The surface this nanobody covers on a Lactococcus prophage protein runs across helices and onto a neighbouring strand, mixing nonpolar side chains, charged groups and exposed backbone.

Target sequence: MAFNSYMEWKEAVDKIGFNDVILGVKDTLDKNTLYIQIASSKVVGADNFKFVVGYTYNVVASVENVDSRLVAQLAELLDSGLEMIGFSDTSHLYNYSGNVYIPVGSKGQAWE

Starting nanobody: QLQLVESGGGLVQAGGSLRLSCTASGFTVSMGWFRQGPGKEREFVASIKGLTGTIYYADSVKGRFTISRDNAKNTLYLQMNSLKSEDTAVYYCATLKLVRSGGLFRLKWGYWGKGTRVTVSS

Predicted starting complex, target first:
């Protein structure tokens, strides 16, 4: 699936229904919550200029069940498979990570 | 356990129309139609994405088949018009399943109905 901007992708994310969607990473992860951060940028060059043409975003979903609906729907919006990167015995949360590349919009910026 | 139940298959003359239905017993993501003709491998027909509603068709059915979904009834449809003898097949409803392979979880077509037979007579 191709998205024309971060906000177009985010609109689809919002239909999944995580308890919260947070930009950044926290030491303590909350249940049924999605965390989004920039992993890298894609830059192209032309005649001594460099332009960011898109960003790869990393997501971490912290969920109560290993077979979570939230994770299945999130996987539809990602370029990669999901890696289960952790499980917290204390909170009983499963943490899944994956990536998506999204081109910049008209302003050439992340998060737009 | 997720269940997919197809209906609407039957015998139809070439040039005719049929409408297939598939009711899901629970949560689904993207849904699709596949078919398997006599002596052939199962092939993709059409799909619709669960979150965005984006629709894809196999080249062989574009312009003749229309996929749609009623989220309130949890039902997937395939309207088949201008049917040809090569459309004769068992038609399967499917949805994606999150499957672990080699440490990664990937979506694969992993929930399948039993199929409904469509026969197009010349």

Numbering is sequential along each chain and follows no antibody scheme. All structures and effects described here are computed, and real binding may differ. Each design mutates the template, meaning the best binder so far.

Following p.Lys49Arg/p.Gly50Ala, the complex is predicted to be about equally stable. In the binder's CDR2 loop, Arg49 keeps lysine's contact with target Met1 and adds a salt bridge to target Glu76, which Ala50, like glycine, only grazes. The new charge pair brings no evident net gain, and the template stays.

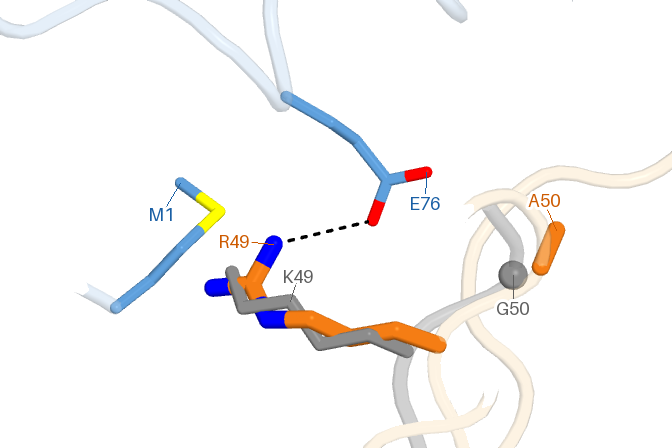
Mutations p.Lys49Arg/p.Gly50Ala, with old side chains in gray, new ones in orange, and target Met1 and Glu76 in blue. These views use one predicted model apiece and draw its polar contacts as dashes; the text follows the consensus of the predictions, so the two can differ.

Predicted binding after p.Phe105Leu/p.Arg106Lys/p.Leu107Ile is much weaker. In the template's CDR3, Phe105 lies against target Leu82 and Tyr96, Arg106 against target Gly81, and Leu107 against target Ala75 and Glu76. The variant cannot be placed reliably. Since charge and nonpolar character are preserved, side-chain shape probably matters here.

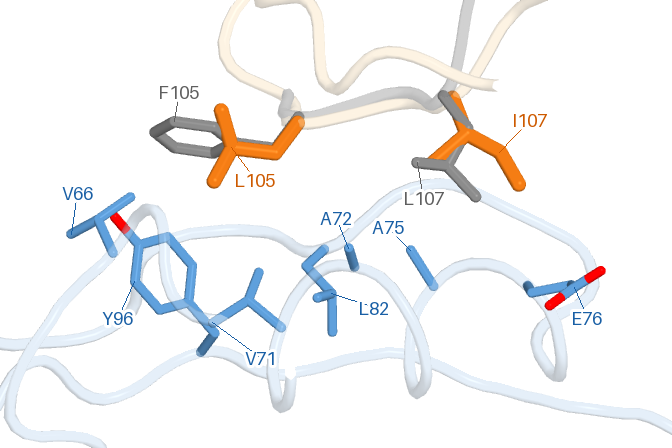
Mutations p.Phe105Leu/p.Leu107Ile near target Ala75, Glu76, Leu82 and Tyr96.

Once p.Phe27Glu/p.Val29His/p.Leu51Tyr is introduced, the modelled interaction weakens sharply, leaving no dependable arrangement. The binder's Phe27 and Val29, in CDR1, originally cover target Ala72 and Gln73, while its Leu51 reaches target Lys15, Ile16, Gln73 and Leu77. Added charge or bulk may suit these helical surfaces poorly.

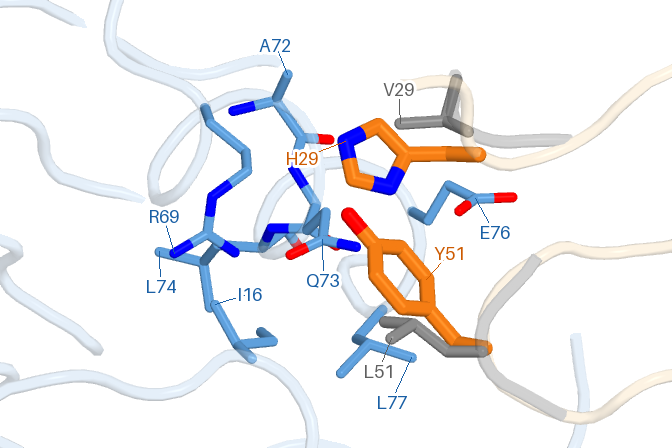
Mutations p.Val29His/p.Leu51Tyr, laid onto the template's pose, near target Ile16, Ala72, Gln73 and Leu77.

Assuming the binder acquires p.Lys49Arg/p.Tyr56Asp/p.Phe105Val, the complex is expected to be far less stable. Its geometry becomes uncertain. Arg49 was tolerated earlier, so suspicion falls on replacing Tyr56, which only brushes target Met1, or on valine being too short to cover target Leu82 and Tyr96.

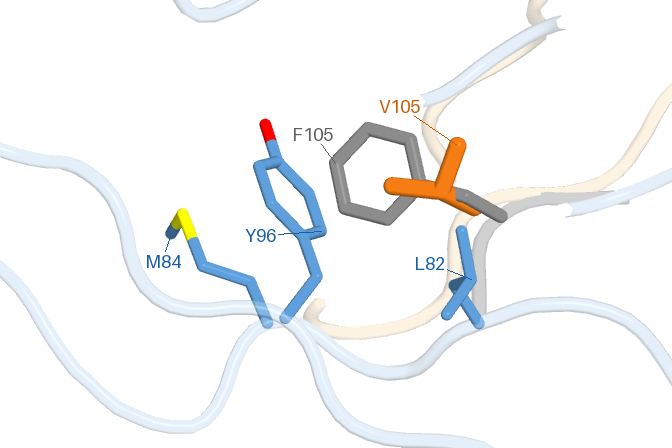
Mutation p.Phe105Val beside target Leu82, Met84 and Tyr96.

Following p.Phe27Met/p.Leu51Met/p.Phe105Leu, the modelled complex is less stable. All three positions stay nonpolar, yet the binder finds no clear placement. Flexible methionines and a smaller leucine may fail to reproduce the original fit against the target's helices and strand.

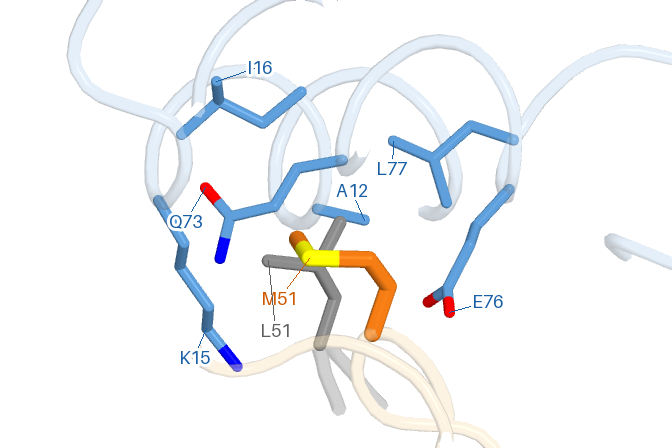
Mutation p.Leu51Met among target Lys15, Ile16, Gln73 and Leu77.

Binding after p.Val29Trp/p.Lys49Asn/p.Leu107Tyr is predicted to be far weaker. The binder's Val29 and Leu107 both rest against the target helix carrying Glu76, where large rings may not fit, and asparagine shortens the side chain that reaches target Met1. The new contacts are too uncertain to confirm this.

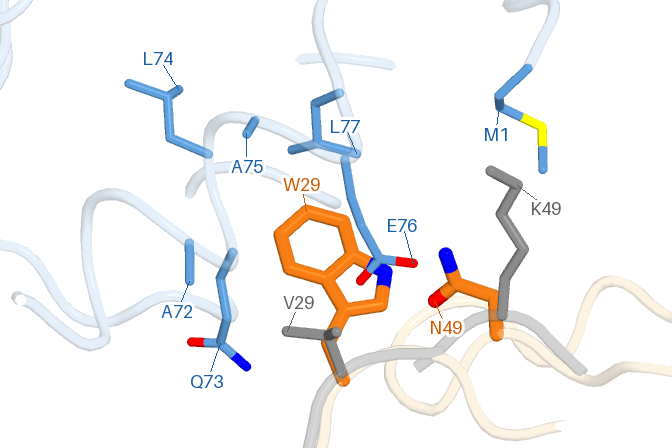
Mutations p.Val29Trp/p.Lys49Asn, laid onto the template's pose, near target Met1, Ala72, Gln73 and Glu76.

Once p.Val29Lys/p.Lys49Tyr/p.Leu107Trp is introduced, the computed interaction weakens greatly. Lysine at binder position 29 could in principle pair with target Glu76, but no trustworthy arrangement emerges. The same two compact, helix-facing residues are enlarged again, so crowding is plausible.

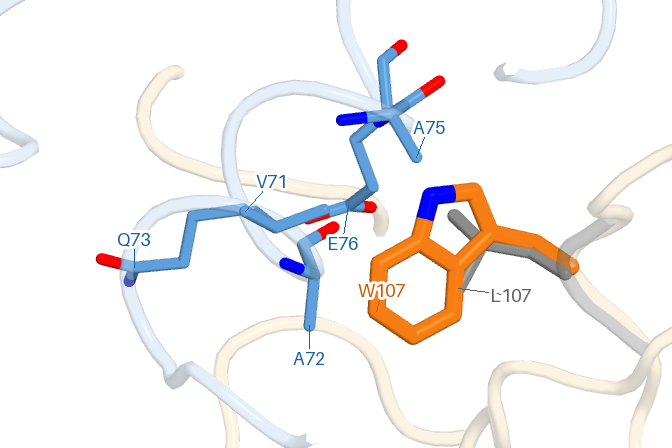
Mutation p.Leu107Trp, laid onto the template's pose, near target Ala72, Ala75 and Glu76.

Assuming the binder acquires p.Phe27Leu/p.Gly103Tyr, the predicted complex will be much less stable. The binder loses the ring lying on target Arg69, Ala72 and Gln73, along with a glycine that skims target Leu82 and Glu83. With its placement unresolved, either reduced packing or a distorted CDR3 could be responsible.

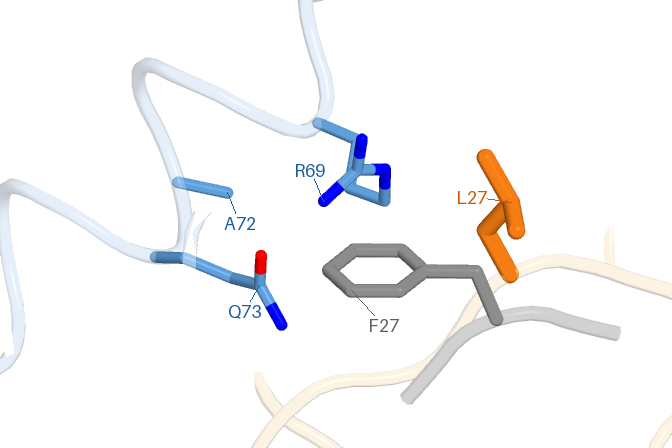
Mutation p.Phe27Leu beside target Arg69, Ala72 and Gln73.

Following p.Ser30Arg/p.Phe105Ile, the computed complex is far less stable and poorly defined. The template's Ser30 hydrogen-bonds to target Glu76 through both backbone and side chain, a close arrangement that arginine may disrupt despite its complementary charge. Isoleucine also removes the ring facing target Tyr96.

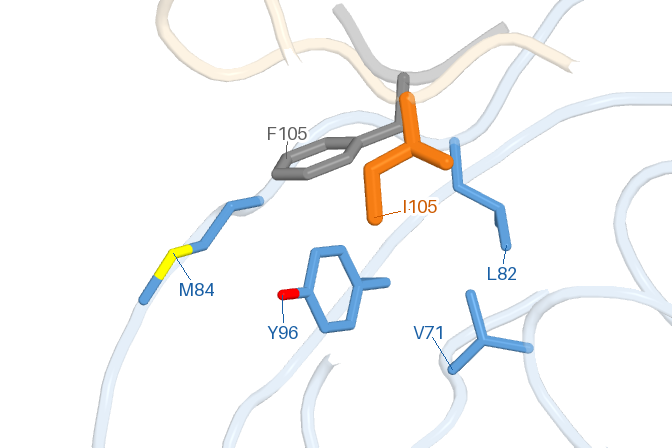
Mutation p.Phe105Ile near target Val71, Leu82, Met84 and Tyr96.

Expected binding after p.Gly50Met/p.Arg106Thr/p.Leu107Arg is much weaker. The mutations add bulk near target Glu76, shorten the side chain over target Gly81, and put a charge where leucine meets target Ala75. Any of these could be costly, and there is no reliable structure to separate them.

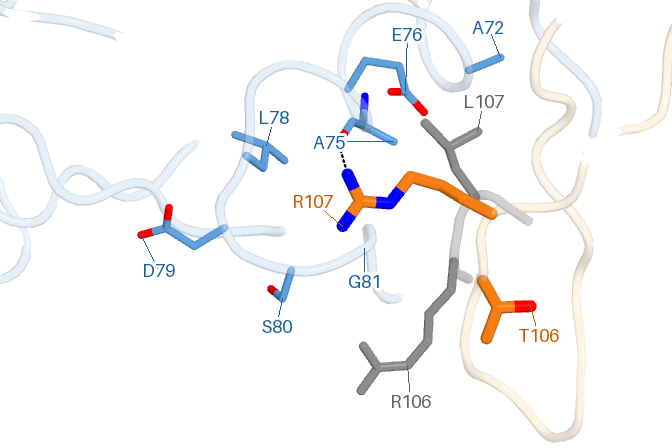
Mutations p.Arg106Thr/p.Leu107Arg near target Ala75, Glu76 and Gly81.

Once p.Phe27Val/p.Val29Glu/p.Phe105Trp is introduced, the predicted interaction weakens severely, and the binder has no settled position. Glutamate replaces a valine touching target Glu76, which could bring like charges together. Meanwhile, valine may cover less of the target helix, and tryptophan may be too large beside target Leu82.

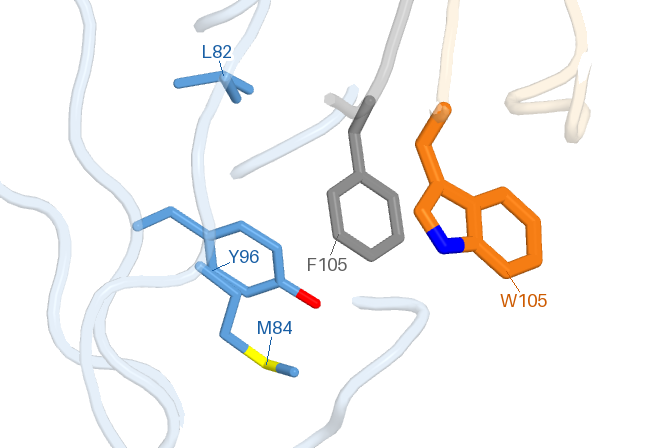
Mutation p.Phe105Trp, laid onto the template's pose, beside target Leu82, Met84 and Tyr96.

Assuming the binder acquires p.Lys49Tyr/p.Leu104Tyr, the complex is expected to be far less stable. In the template, Lys49 touches target Met1 and Leu104 touches target Glu83. These modest contacts do not explain so large a loss, and the variant's own are uncertain. The starting nanobody remains the template.

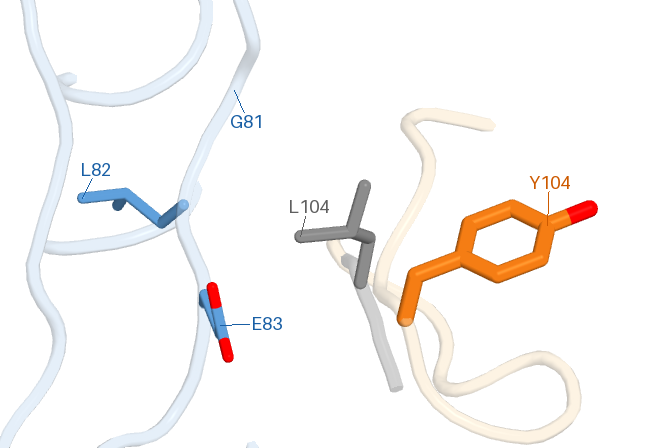
Mutation p.Leu104Tyr beside target Gly81, Leu82 and Glu83.

Following p.Leu96Lys/p.Gly103Asn/p.Lys108Arg, the modelled complex is more stable. Where glycine only skimmed the strand, Asn103 forms a backbone-to-backbone hydrogen bond with target Met84. The binder's Phe105 also gains packing against that methionine, and its Leu51 gains a backbone hydrogen bond to target Glu76. Neither Lys96 nor Arg108 steadily contacts the target. Replacing flexible glycine may help CDR3 align with the strand, although the other mutations could contribute indirectly. This design becomes the template.

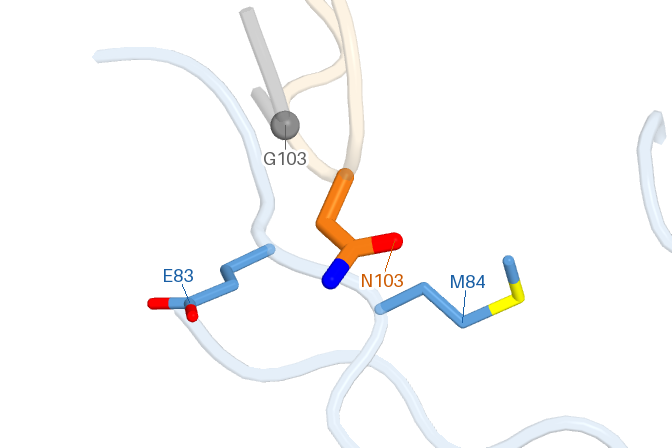
Mutation p.Gly103Asn beside target Glu83 and Met84.

Binding after p.Ser30Thr/p.Asn103Thr is predicted to be stronger. Thr30 keeps serine's hydroxyl group and its hydrogen bonds to target Glu76, while Thr103 keeps the backbone bond to target Met84. The unchanged contacts do not explain the gain, though branched threonines might steady the loops. Both mutations enter the template.

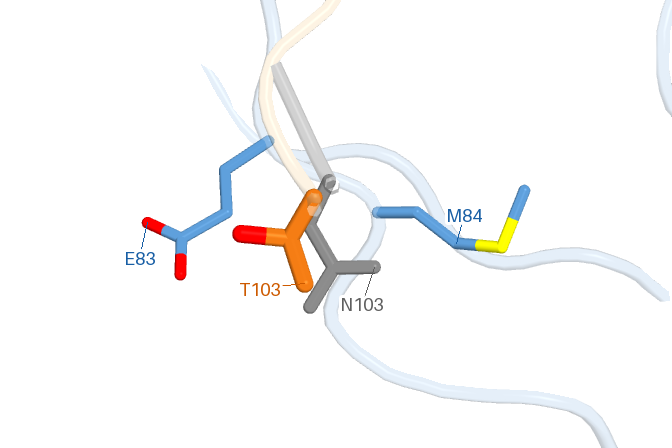
Mutation p.Asn103Thr beside target Glu83 and Met84.

Once p.Leu51Tyr/p.Thr103Asn/p.Phe105Tyr is introduced, the computed interaction weakens greatly. Tyr51 still reaches target Lys15 and Glu76 but loses leucine's packing against target Ile16, Gln73 and Leu77, suggesting that the ring fits poorly between the helices. Tyr105 retains phenylalanine's contacts. Asn103 lacks the bond to target Met84, yet asparagine made it earlier, so that loss probably depends on the accompanying changes. The template is kept.

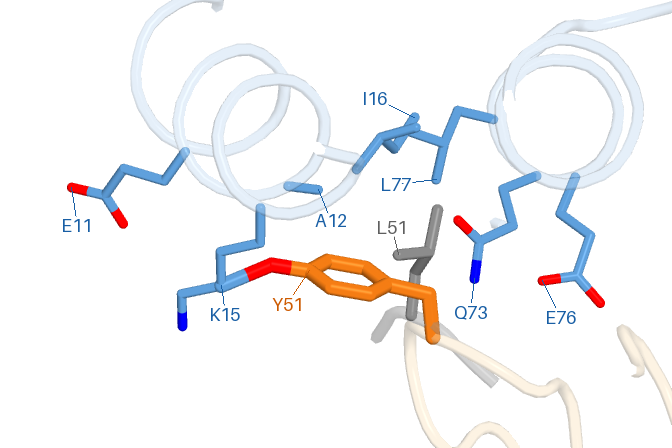
Mutation p.Leu51Tyr among target Lys15, Ile16, Gln73 and Leu77.

Assuming the binder acquires p.Phe27Leu/p.Tyr56Arg/p.Leu98Phe, the predicted complex will be much less stable. Leu27 keeps target Arg69 but loses target Gln73, and Arg56 makes no lasting contact. Phe98 extends leucine's footprint on target Val71 and Ala72 to target Leu82 and Tyr96. Broader contact at one position does not rescue the combination, which is dropped.

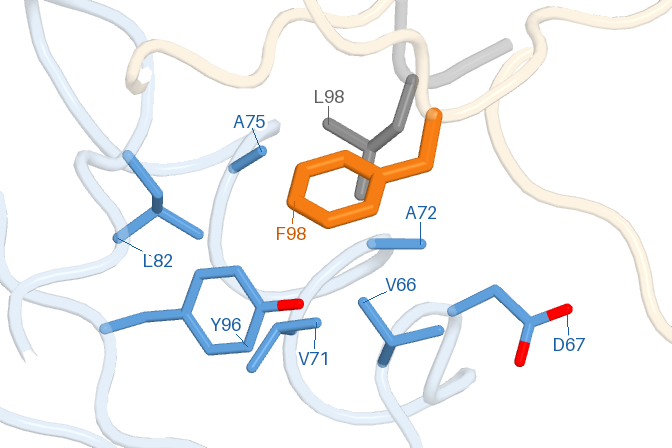
Mutation p.Leu98Phe near target Val71, Ala72, Leu82 and Tyr96.

Following p.Leu51Ile/p.Thr103Asn/p.Gly110Glu, the complex is predicted to be more stable. Ile51 preserves leucine's contacts and also reaches target Ala12, so its different branching may fill the space between the helices better. Asn103 keeps the backbone bond to target Met84, and Glu110 has no steady contact with the target. No mutation can take sole credit, and all three are carried forward.

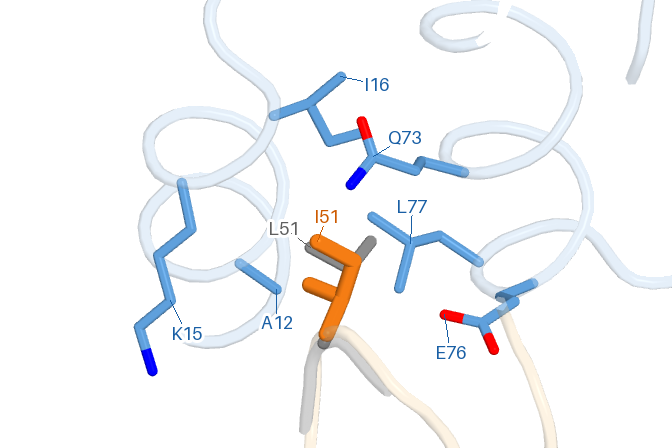
Mutation p.Leu51Ile among target Ala12, Lys15, Ile16, Gln73 and Leu77.

This last design is the best overall, with far better predicted binding than the start. It carries p.Ser30Thr/p.Leu51Ile/p.Leu96Lys/p.Gly103Asn/p.Lys108Arg/p.Gly110Glu.

Final nanobody: QLQLVESGGGLVQAGGSLRLSCTASGFTVTMGWFRQGPGKEREFVASIKGITGTIYYADSVKGRFTISRDNAKNTLYLQMNSLKSEDTAVYYCATKKLVRSGNLFRLRWEYWGKGTRVTVSS

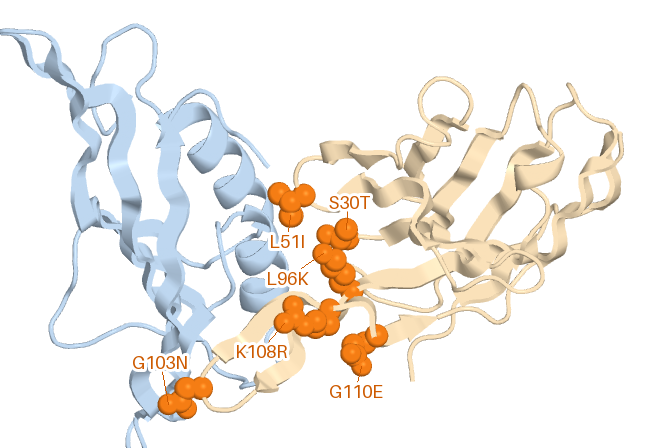
The final complex, with the target in pale blue, the binder in pale orange, and side chains that differ from the start as orange spheres.

Over the target's helices, the predictions favor closely fitted nonpolar side chains. Binder Phe27 covers target Arg69 and Gln73, and the compact binder residues Val29, Leu98 and Leu107 lie along the same helix. A branched aliphatic residue at binder position 51, isoleucine in the best design, sits against target Ile16 and Leu77. Target Glu76 is the polar focus, met by a small hydroxyl-bearing residue at binder position 30 and by the binder's backbone at 30, 50 and 51. Nearby, lysine or arginine at binder position 49 lies against target Met1.

Along the strand, the predictions favor backbone pairing from binder position 103, as asparagine or threonine, to target Met84, and from binder Phe105 to target Leu82, with the ring resting on target Met84 and Tyr96.

They argue against replacing binder Phe27 or Phe105, putting bulky or charged residues at 29 or 107, and placing tyrosine at 49 or 51. Each of these warnings comes from mutations made in combination, so it marks a recurring pattern whose individual causes remain untested.